Mutations in a minibinder against nucleoside 2-deoxyribosyltransferase

The target is a nucleoside 2-deoxyribosyltransferase from Actinomycetes. The site is a mostly helical surface, with nonpolar side chains and small residues set among polar and charged ones.

Target sequence: MVTLTICGSARHRAAIHQTGRLLGDAGFVVLTPPLHRIDELTAGQPAEAKELAWKGATFAHLNRIVKADVVFIVNPDGYLGSSTTLELGYAVALGKLVGAMMPDANELARGVLFDLVLHCKEVDLAVAELTNRLSPMAGKWPRT

Starting binder, a helical protein of 75 residues: SDDFDEEFLDMLLDGLSEDDKKFVKRFLKIDAKDINKKSAKKFKKVIKGLSEEKQLALEAMYSDNFDAVKKLLAQ

Modelled complex:
């Protein structure tokens, strides 16, 4: 069974949630970033408390990337943001297969790291295409 | 490398008894969909022993488990 960890900017929270649900329905083990916004969770808290919460959230999601066979970036507009860029670098360092919905809109250095680009802006189509592309590759997953 | 956040979790839990630490660590490994009401009640009681900032950090790390607890205890 293939484990997918989803990454993406909080601006795409709804698309991330929908992607996770549809990939789960398609038979993948799916690990998603927290759906809670850390800023809302820590509203009114001192800076040290916000930093502690962000450290916890960051470590938790980096550990989800460790567990992944595939890291899938939900970037329907080509945008990644700084947190997703950090996660991309970590995934590449671990030898994970990296898929993305779209090419990177802003930074060639990021876009060249995508192993699989779906060219699908709609979540339903992206999930269908990803499922189709991963099926033939199941016997060739990275051995990390 | 698989659990590089374990030392961080230990720091967050530093103030609970060893029995309570063991319970919290075991509880946080349970898939959120499998959490029962009895363990959710105990979890909520135990983590009240932590500072608010540590409780928020745990929620940021394990938001699905915290959501499940809130849902179960809101009934």
């Amino acid at each position: 069974m293939v484990t997918l960890t989803i990454c993406g900017s909080a601006r795409h929270r709804a698309a991330i949630h929908q992607t996770g649900r549809l990939l789960g329905d398609a038979g993948f083990v799916v690990l998603t970033p927290p759906l809670h916004r850390i800023d809302e969770l820590t509203a009114g808290q001192p800076a040290e408390a916000k930093e502690l919460a962000w450290k916890g959230a960051t470590f938790a999601h980096l550990n989800r990337i460790v567990k992944a066979d595939v890291v899938f970036i939900v970037n329907p507009d080509g945008y990644l943001g700084s947190s997703t860029t950090l996660e991309l670098g970590y995934a590449v360092a671990l030898g994970k297969l990296v898929g993305a919905m779209m090419p990177d809109a802003n930074e060639l250095a990021r876009g060249v790291l995508f192993d699989l680009v779906l060219h699908c802006k709609e979540v339903d189509l992206a999930v269908a295409e990803l499922t189709n592309r991963l099926s033939p590759m199941a016997g060739k997953w990275p051995r990390t | 490398s698989d659990d590089f956040d374990e030392e961080f979790l230990d720091m967050l839990l530093d103030g609970l008894s060893e029995d309570d630490k063991k319970f919290v660590k075991r509880f946080l490994k349970i898939d959120a969909k499998d959490i029962n009401k009895k363990s959710a009640k105990k979890f909520k009681k135990v983590i009240k022993g932590l500072s608010e900032e540590k409780q928020l950090a745990l929620e940021a790390m394990y938001s699905d488990n915290f959501d499940a607890v809130k849902k179960l205890l809101a009934q």

All structures and binding outcomes here are computed, and none has been measured in the laboratory. Each step introduces mutations into the parent, the best binder up to that point, and is compared with it.

Step 1. F8E+E52D. Binder Phe8, in helix 1, lies across target Leu52, Lys55, Gly56 and Phe59, while binder Glu52, in helix 4, hydrogen-bonds to target Gln45. The pair is predicted to destabilize the complex severely, and no reliable binding mode emerges. Replacing an aromatic ring with a carboxylate on this largely nonpolar patch is a likely cause, though the shorter Asp52 may contribute.

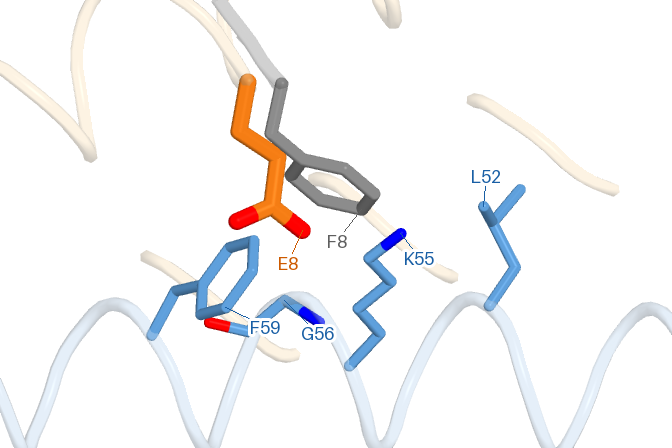
F8E overlaid on the parent's pose near target Leu52, Lys55, Gly56 and Phe59, with the old side chain gray, the new one orange and target residues blue. The close-ups each come from a single predicted structure, whose polar contacts are dashed; the text goes by what most predictions agree on, which may be fewer bonds.

Step 2. D3E+K54E+A57D+A60R. Binder Asp3 has no lasting contact, and Lys54 only grazes target Leu52. In helix 4, Ala57 rests against target Leu52 and Ala60 against target Ala53. A large destabilization is predicted, leaving the binder's position uncertain. Both alanines face nonpolar surface, where larger, charged groups would probably be crowded and poorly hydrated.

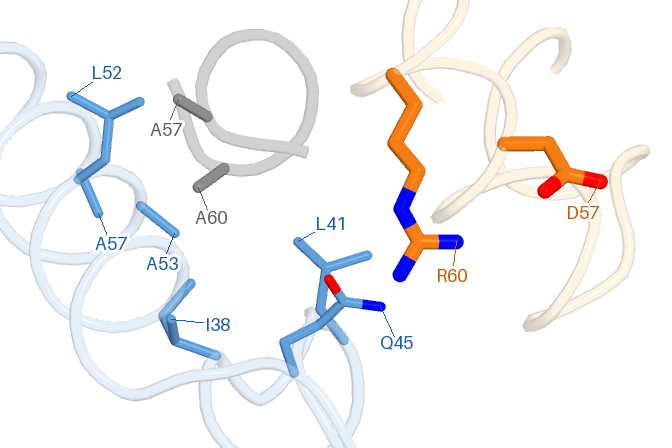
A60R and A57D overlaid on the parent's pose near target Ile38, Leu41, Leu52 and Ala53.

Step 3. L56V+E59A. Binder Leu56 touches target Leu41 and Gln45, and binder Glu59 lies along the same leucine. These mutations are predicted to destabilize the complex. Val56 meets target Leu41 and Thr42, but Ala59 hardly reaches Leu41. Shortening both side chains may leave that leucine poorly covered.

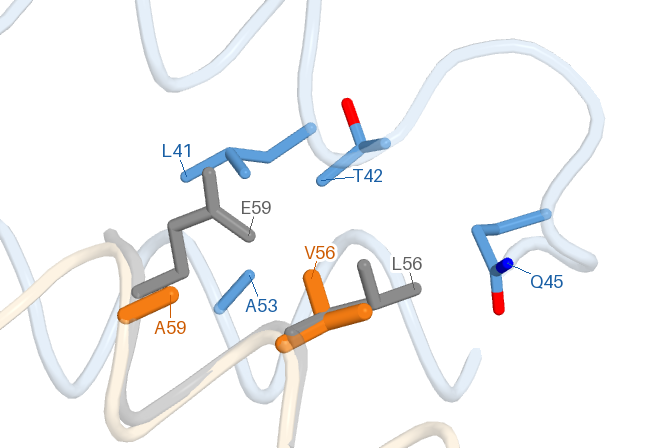
L56V and E59A with target Leu41, Thr42, Gln45 and Ala53.

Step 4. E53D+A57E. Binder Glu53 contacts target Ala49 and Leu52, and binder Ala57 shares that leucine. The complex is predicted to be strongly destabilized, with no dependable placement of the binder. As in step 2, an acid at position 57 would face a hydrophobic residue. Asp53 also has less hydrocarbon than glutamate to lay on the surface.

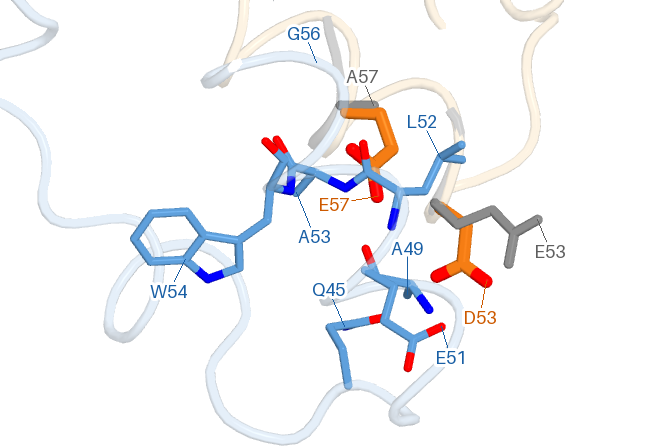
A57E and E53D overlaid on the parent's pose near target Ala49, Leu52 and Ala53.

Step 5. F4M+A60L. Binder Phe4 lies against target Phe59 and Leu62, and binder Ala60 against target Ala53. Together the mutations are predicted to destabilize the complex greatly, and the binding mode is unresolved. Neither adds charge, so shape is the likelier problem: leucine may be too large for position 60, although the lost ring at position 4 could also matter.

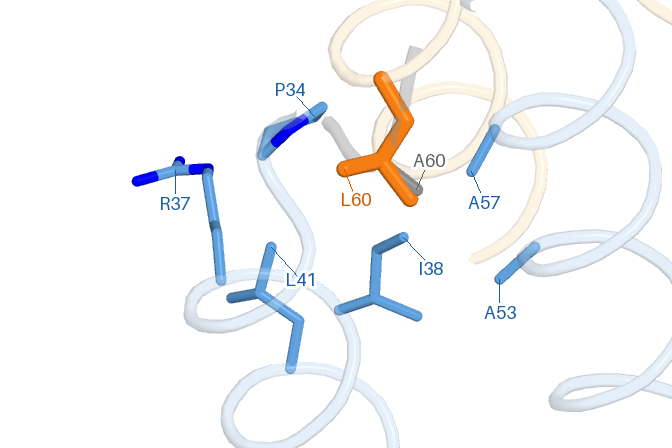
A60L with target Ile38, Leu41, Ala53 and Ala57.

Step 6. L12V+M61Y. Binder Leu12 touches target Leu52. Binder Met61 covers target Gly56 and Ala60, and its backbone hydrogen-bonds to target Arg64. Predicted stability is essentially unchanged, and the parent stays. Val12 falls out of contact, while Tyr61 spreads over target Gly56, Phe59 and Ala60. Binder Met11 takes over from Phe8 at target Leu52 and Lys55, and the hydrogen bonds to target Gln45 and Arg64 lapse. Gains and losses appear to cancel.

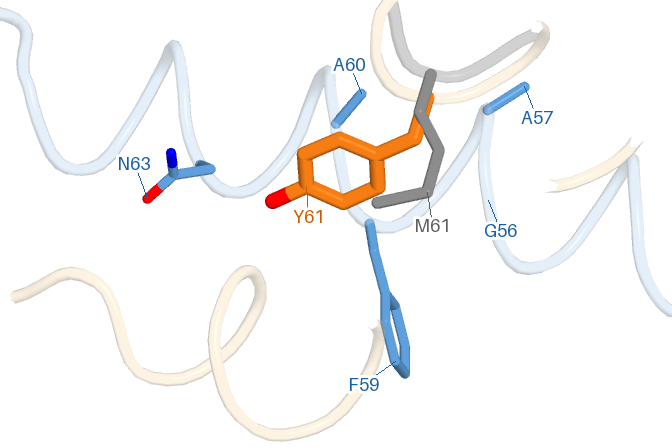
M61Y with target Gly56, Phe59 and Ala60.

Step 7. D5E+S63P. Binder Asp5 touches target Phe59, and binder Ser63, in helix 5, touches target His36. The pair is predicted to stabilize the complex and becomes the parent. Glu5 hydrogen-bonds to target Asn63, and Pro63 sits against target Pro34 and Arg37. Glutamate's extra reach and proline's rigid, nonpolar ring may each help, evidently outweighing the loss of hydrogen bonds to target Gln45 and Arg64.

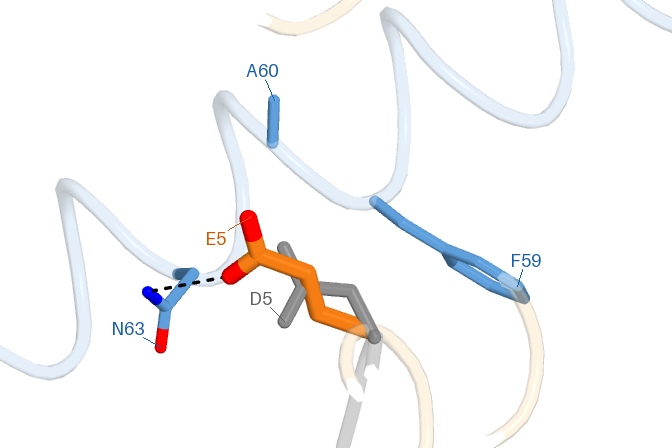
D5E with target Phe59, Ala60 and Asn63.

Step 8. M11F+L56H. Binder Met11 only brushes target Leu52, whereas binder Leu56 nestles among target Leu41, Gln45 and Ala53. The prediction is a sharp destabilization, without a trustworthy arrangement of the chains. A flat, polar imidazole probably suits this mostly aliphatic niche poorly, and the bulk of Phe11 may add to the difficulty.

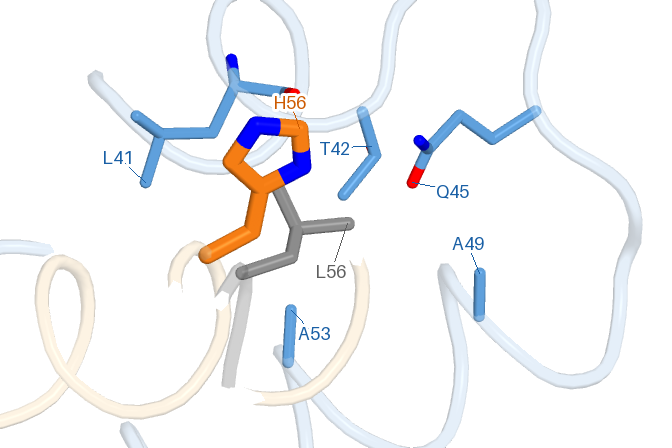
L56H with target Leu41, Gln45 and Ala53.

Step 9. F4Y+L56V. In the parent, binder Phe4 contacts target Phe59, and binder Leu56 contacts target Leu41, Gln45 and Ala53. This combination is predicted to destabilize the complex. Tyr4 stays on Phe59 and Val56 keeps only Leu41, although binder Met61 regains its backbone bond to target Arg64. The contacts do not show whether the added hydroxyl or the shorter side chain costs more.

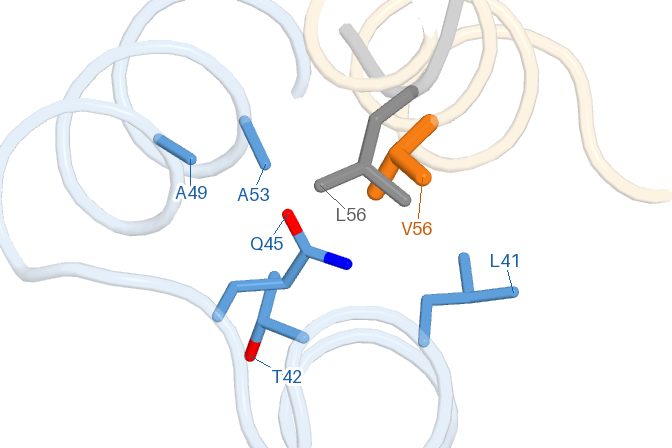
L56V with target Leu41, Gln45 and Ala53.

Step 10. A57V+E59W. Binder Ala57 adjoins target Leu52, while binder Glu59 lies on target Leu41 and forms a salt bridge with target Arg37. Destabilization is predicted. Val57 touches target Leu52 and Ala53, and Trp59 keeps Leu41 but cannot pair with the arginine. Binder Leu12 loses target Leu52, and binder Leu56 loses target Ala53. The branched valine may wedge the surfaces apart, and the missing salt bridge may add to the cost.

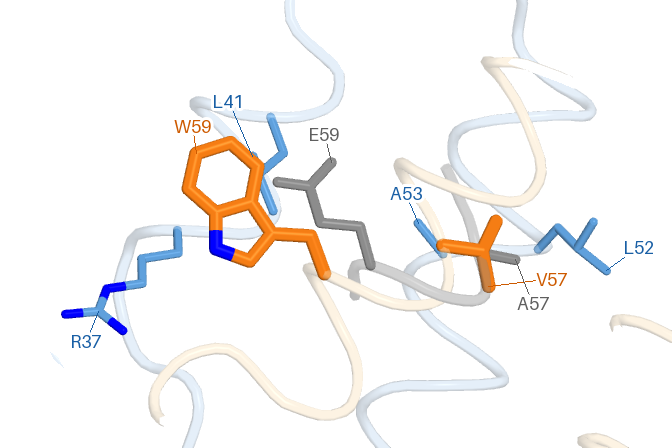
A57V and E59W with target Arg37, Leu41, Leu52 and Ala53.

Step 11. F4R+D31Q. Binder Phe4 rests on target Phe59, and Asp31, in a binder loop, has no persistent partner. The mutations are predicted to stabilize the complex, and both are carried forward. Arg4 only skims Phe59, and Gln31 has no regular contact. Binder Ala60 gains target Ala57, but binder Leu56 slips from target Leu41 and Ala53. These contacts do not explain the gain, though they suggest that position 4 needs no aromatic ring.

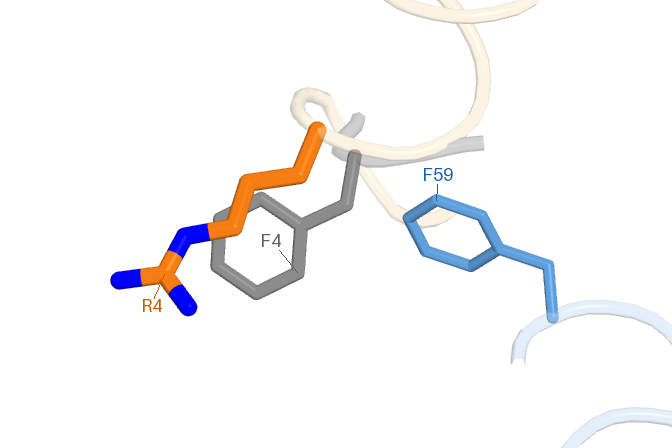
F4R beside target Phe59, with the earlier binder overlaid on the new pose.

Step 12. F8M+L12K+E59A+A60I. Binder Phe8 spans target Leu52, Lys55, Gly56 and Phe59, with binder Leu12 also on Leu52. Binder Glu59 engages target Arg37 and Leu41, and binder Ala60 meets target Ala53 and Ala57. The set is predicted to destabilize the complex drastically, and no credible docking remains. It removes a ring and a salt bridge, puts charge beside a leucine and enlarges position 60, any of which could be responsible.

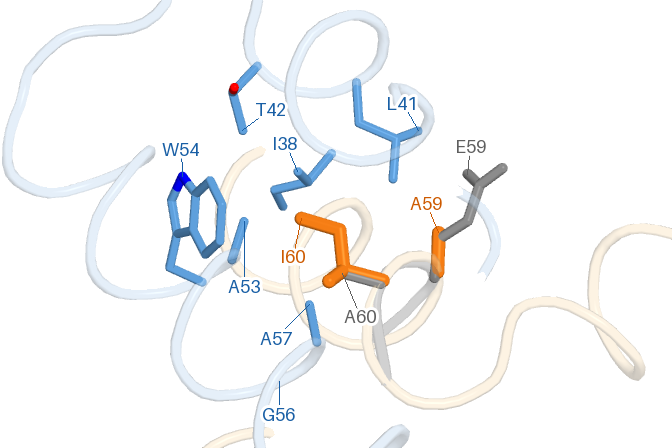
A60I and E59A overlaid on the parent's pose near target Ile38, Leu41, Ala53 and Ala57.

Step 13. L56V+V69I. Binder Leu56 now touches only target Gln45, and Val69, in binder helix 5, makes no sustained contact. The variant is predicted to be about as stable in the complex as the parent, which is retained. Val56 contacts target Leu41, while Ile69 stays off the interface. Valine seems tolerable here, so the losses in steps 3 and 9 may reflect the accompanying mutations or the different parents.

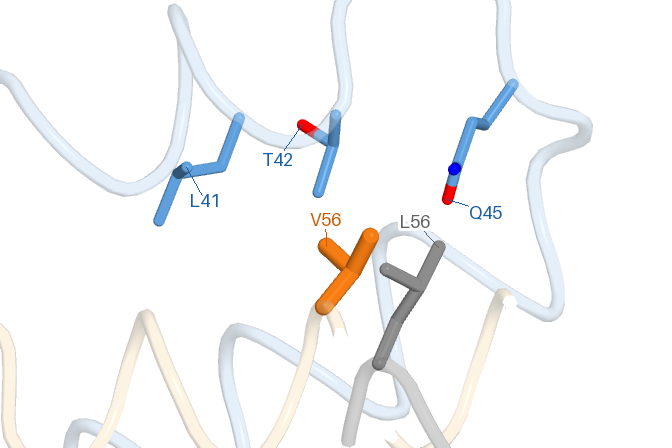
L56V with target Leu41, Thr42 and Gln45.

Step 14. E6D+K29A+E53I+L56V. Binder Glu6 and Lys29 have no stable contacts. Binder Glu53 lies on target Ala49 and Leu52, and binder Leu56 on target Gln45. Stabilization of the complex is predicted, and this variant becomes the parent. The binder shifts, with Ile53 on target Ala49 and Val56 lightly touching target Leu41, Thr42 and Gln45. Asp6 and Ala29 remain unengaged. Binder Glu5 and Met61 both gain target Ala60, while binder Glu59 loses its salt bridge. Isoleucine plausibly suits the nonpolar surface better than glutamate, but its effect is not isolated.

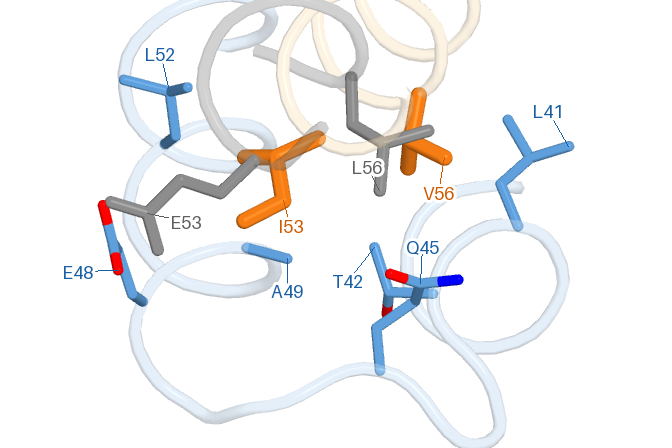
E53I and L56V with target Leu41, Gln45, Ala49 and Leu52.

Step 15. R4L+E5F+E52D+I53R. Binder Arg4 touches target Phe59, and binder Glu5 lies along target Phe59 and Ala60 while hydrogen-bonding to Asn63. Binder Glu52 bonds to target Gln45, and Ile53 contacts target Ala49. The changes are predicted to destabilize the complex. Leu4 and Phe5 keep the same neighbors and Arg53 adds target Leu52, but both hydrogen bonds disappear. Phenylalanine lacks a polar tip and aspartate is probably too short, which may account for the loss.

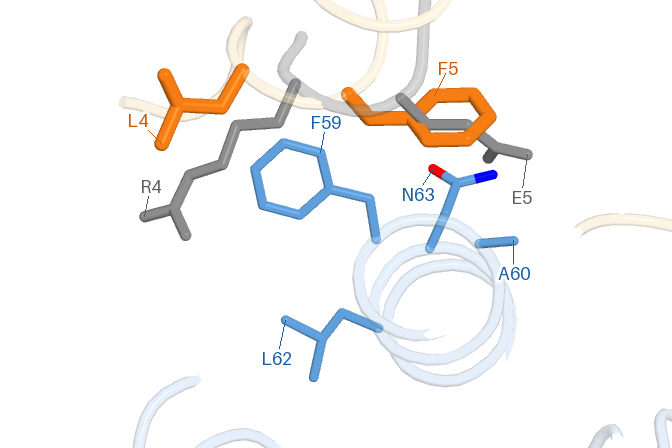
E5F and R4L with target Phe59, Ala60, Leu62 and Asn63.

Step 16. E52L+A60V. Binder Glu52 hydrogen-bonds to target Gln45, and binder Ala60 faces target Ala53. The complex is predicted to be heavily destabilized. Leu52 of the binder finds no partner, whereas Val60 reaches target Ile38, Leu41, Ala53 and Ala57. Binder Pro63 leaves target Pro34 and Arg37, and binder Asp64 loses its hydrogen bond to target Thr32. Valine's extra bulk probably levers helix 5 away, consistent with the other enlargements at position 60.

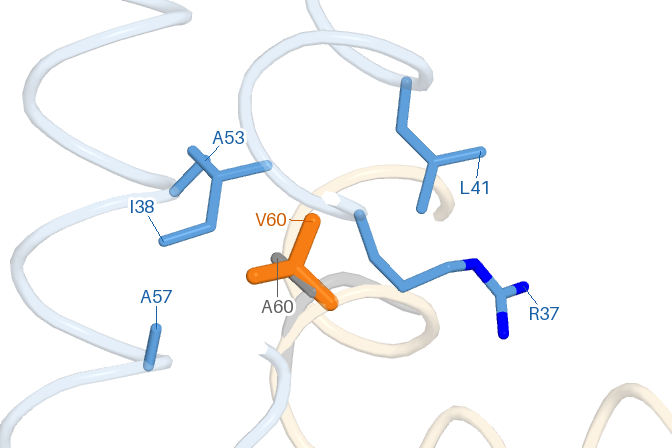
A60V with target Ile38, Leu41, Ala53 and Ala57.

Step 17. R4Q+A57T. Binder Arg4 contacts target Phe59, and binder Ala57 contacts target Leu52. This pair is predicted to lower the stability of the complex. Gln4 remains on Phe59 and Thr57 adds target Ala53, but binder Leu12 loses target Leu52. The same loss accompanies valine in step 10, suggesting that a branched side chain at 57 disturbs the neighboring packing.

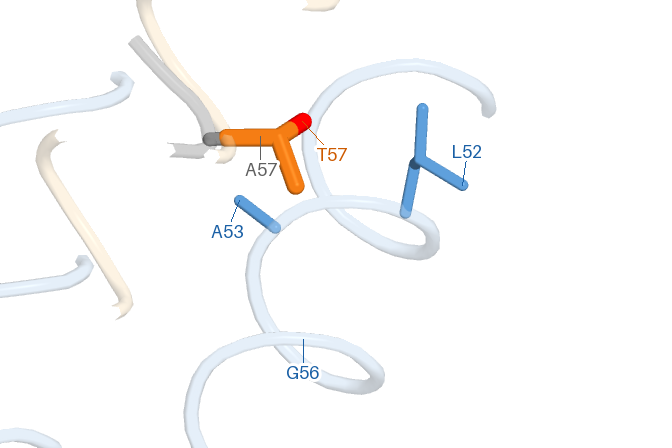
A57T with target Leu52, Ala53 and Gly56.

Step 18. E5A+D67G. Binder Glu5 touches target Phe59 and Ala60 and hydrogen-bonds to Asn63, while binder Asp67 forms a salt bridge with target Arg37. The mutations are predicted to destabilize the complex. Ala5 still touches Phe59 and Asn63 but cannot make the side-chain bond, and Gly67 has no partner. The bond from binder Glu52 to target Gln45 also goes. The lost polar pairings are a likely cause, and glycine may loosen helix 5 as well.

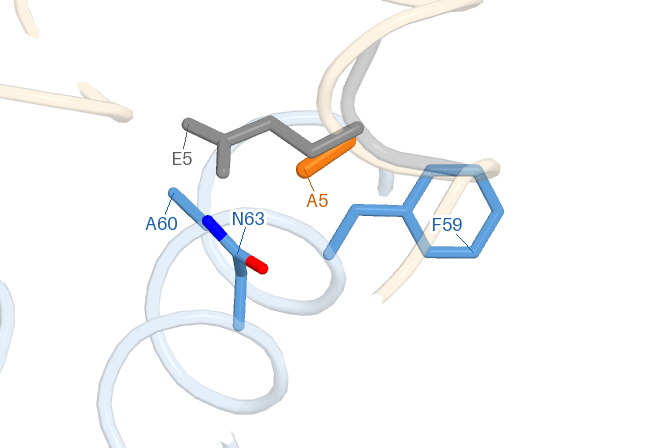
E5A with target Phe59, Ala60 and Asn63.

The best design overall comes from step 14 and carries F4R+D5E+E6D+K29A+D31Q+E53I+L56V+S63P. Its interface is modelled with confidence, and its complex is predicted to be far more stable than the starting one.

Final binder: SDDREDEFLDMLLDGLSEDDKKFVKRFLAIQAKDINKKSAKKFKKVIKGLSEIKQVALEAMYPDNFDAVKKLLAQ

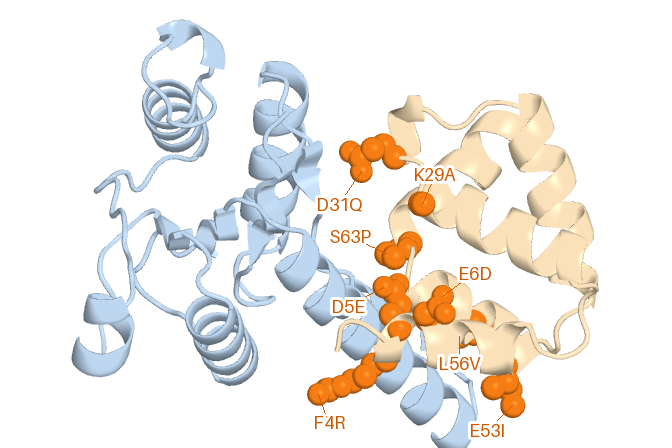
The whole final complex, with the target pale blue, the binder pale orange and side chains that differ from the start shown as orange spheres.

The predictions favor a close, largely nonpolar fit by binder helices 1 and 4, although every comparison involves several mutations. Binder Phe8 covers the target surface from Leu52 to Phe59, Leu12 adjoins target Leu52, and Ile53 rests on target Ala49. Position 61 accepts a large side chain, methionine or apparently tyrosine, over target Gly56 and Ala60, and position 56 takes leucine or valine. Alanine is favored at binder positions 57 and 60, opposite target Leu52 and Ala53, since every variant that enlarges either one fares worse.

Around this core, the predictions favor polar groups with enough reach: binder Glu5 for target Asn63, Glu52 for target Gln45, Asp64 for target Thr32 and Asp67 for target Arg37. Binder Glu59 covers target Leu41, Pro63 fits against target Pro34 and Arg37, and arginine serves at position 4 beside target Phe59. They disfavor charge at binder positions 8, 57 and 60, histidine at 56, trading the peripheral hydrogen bonds for hydrophobic bulk, and any side chain larger than alanine where helix 4 lies closest to the target.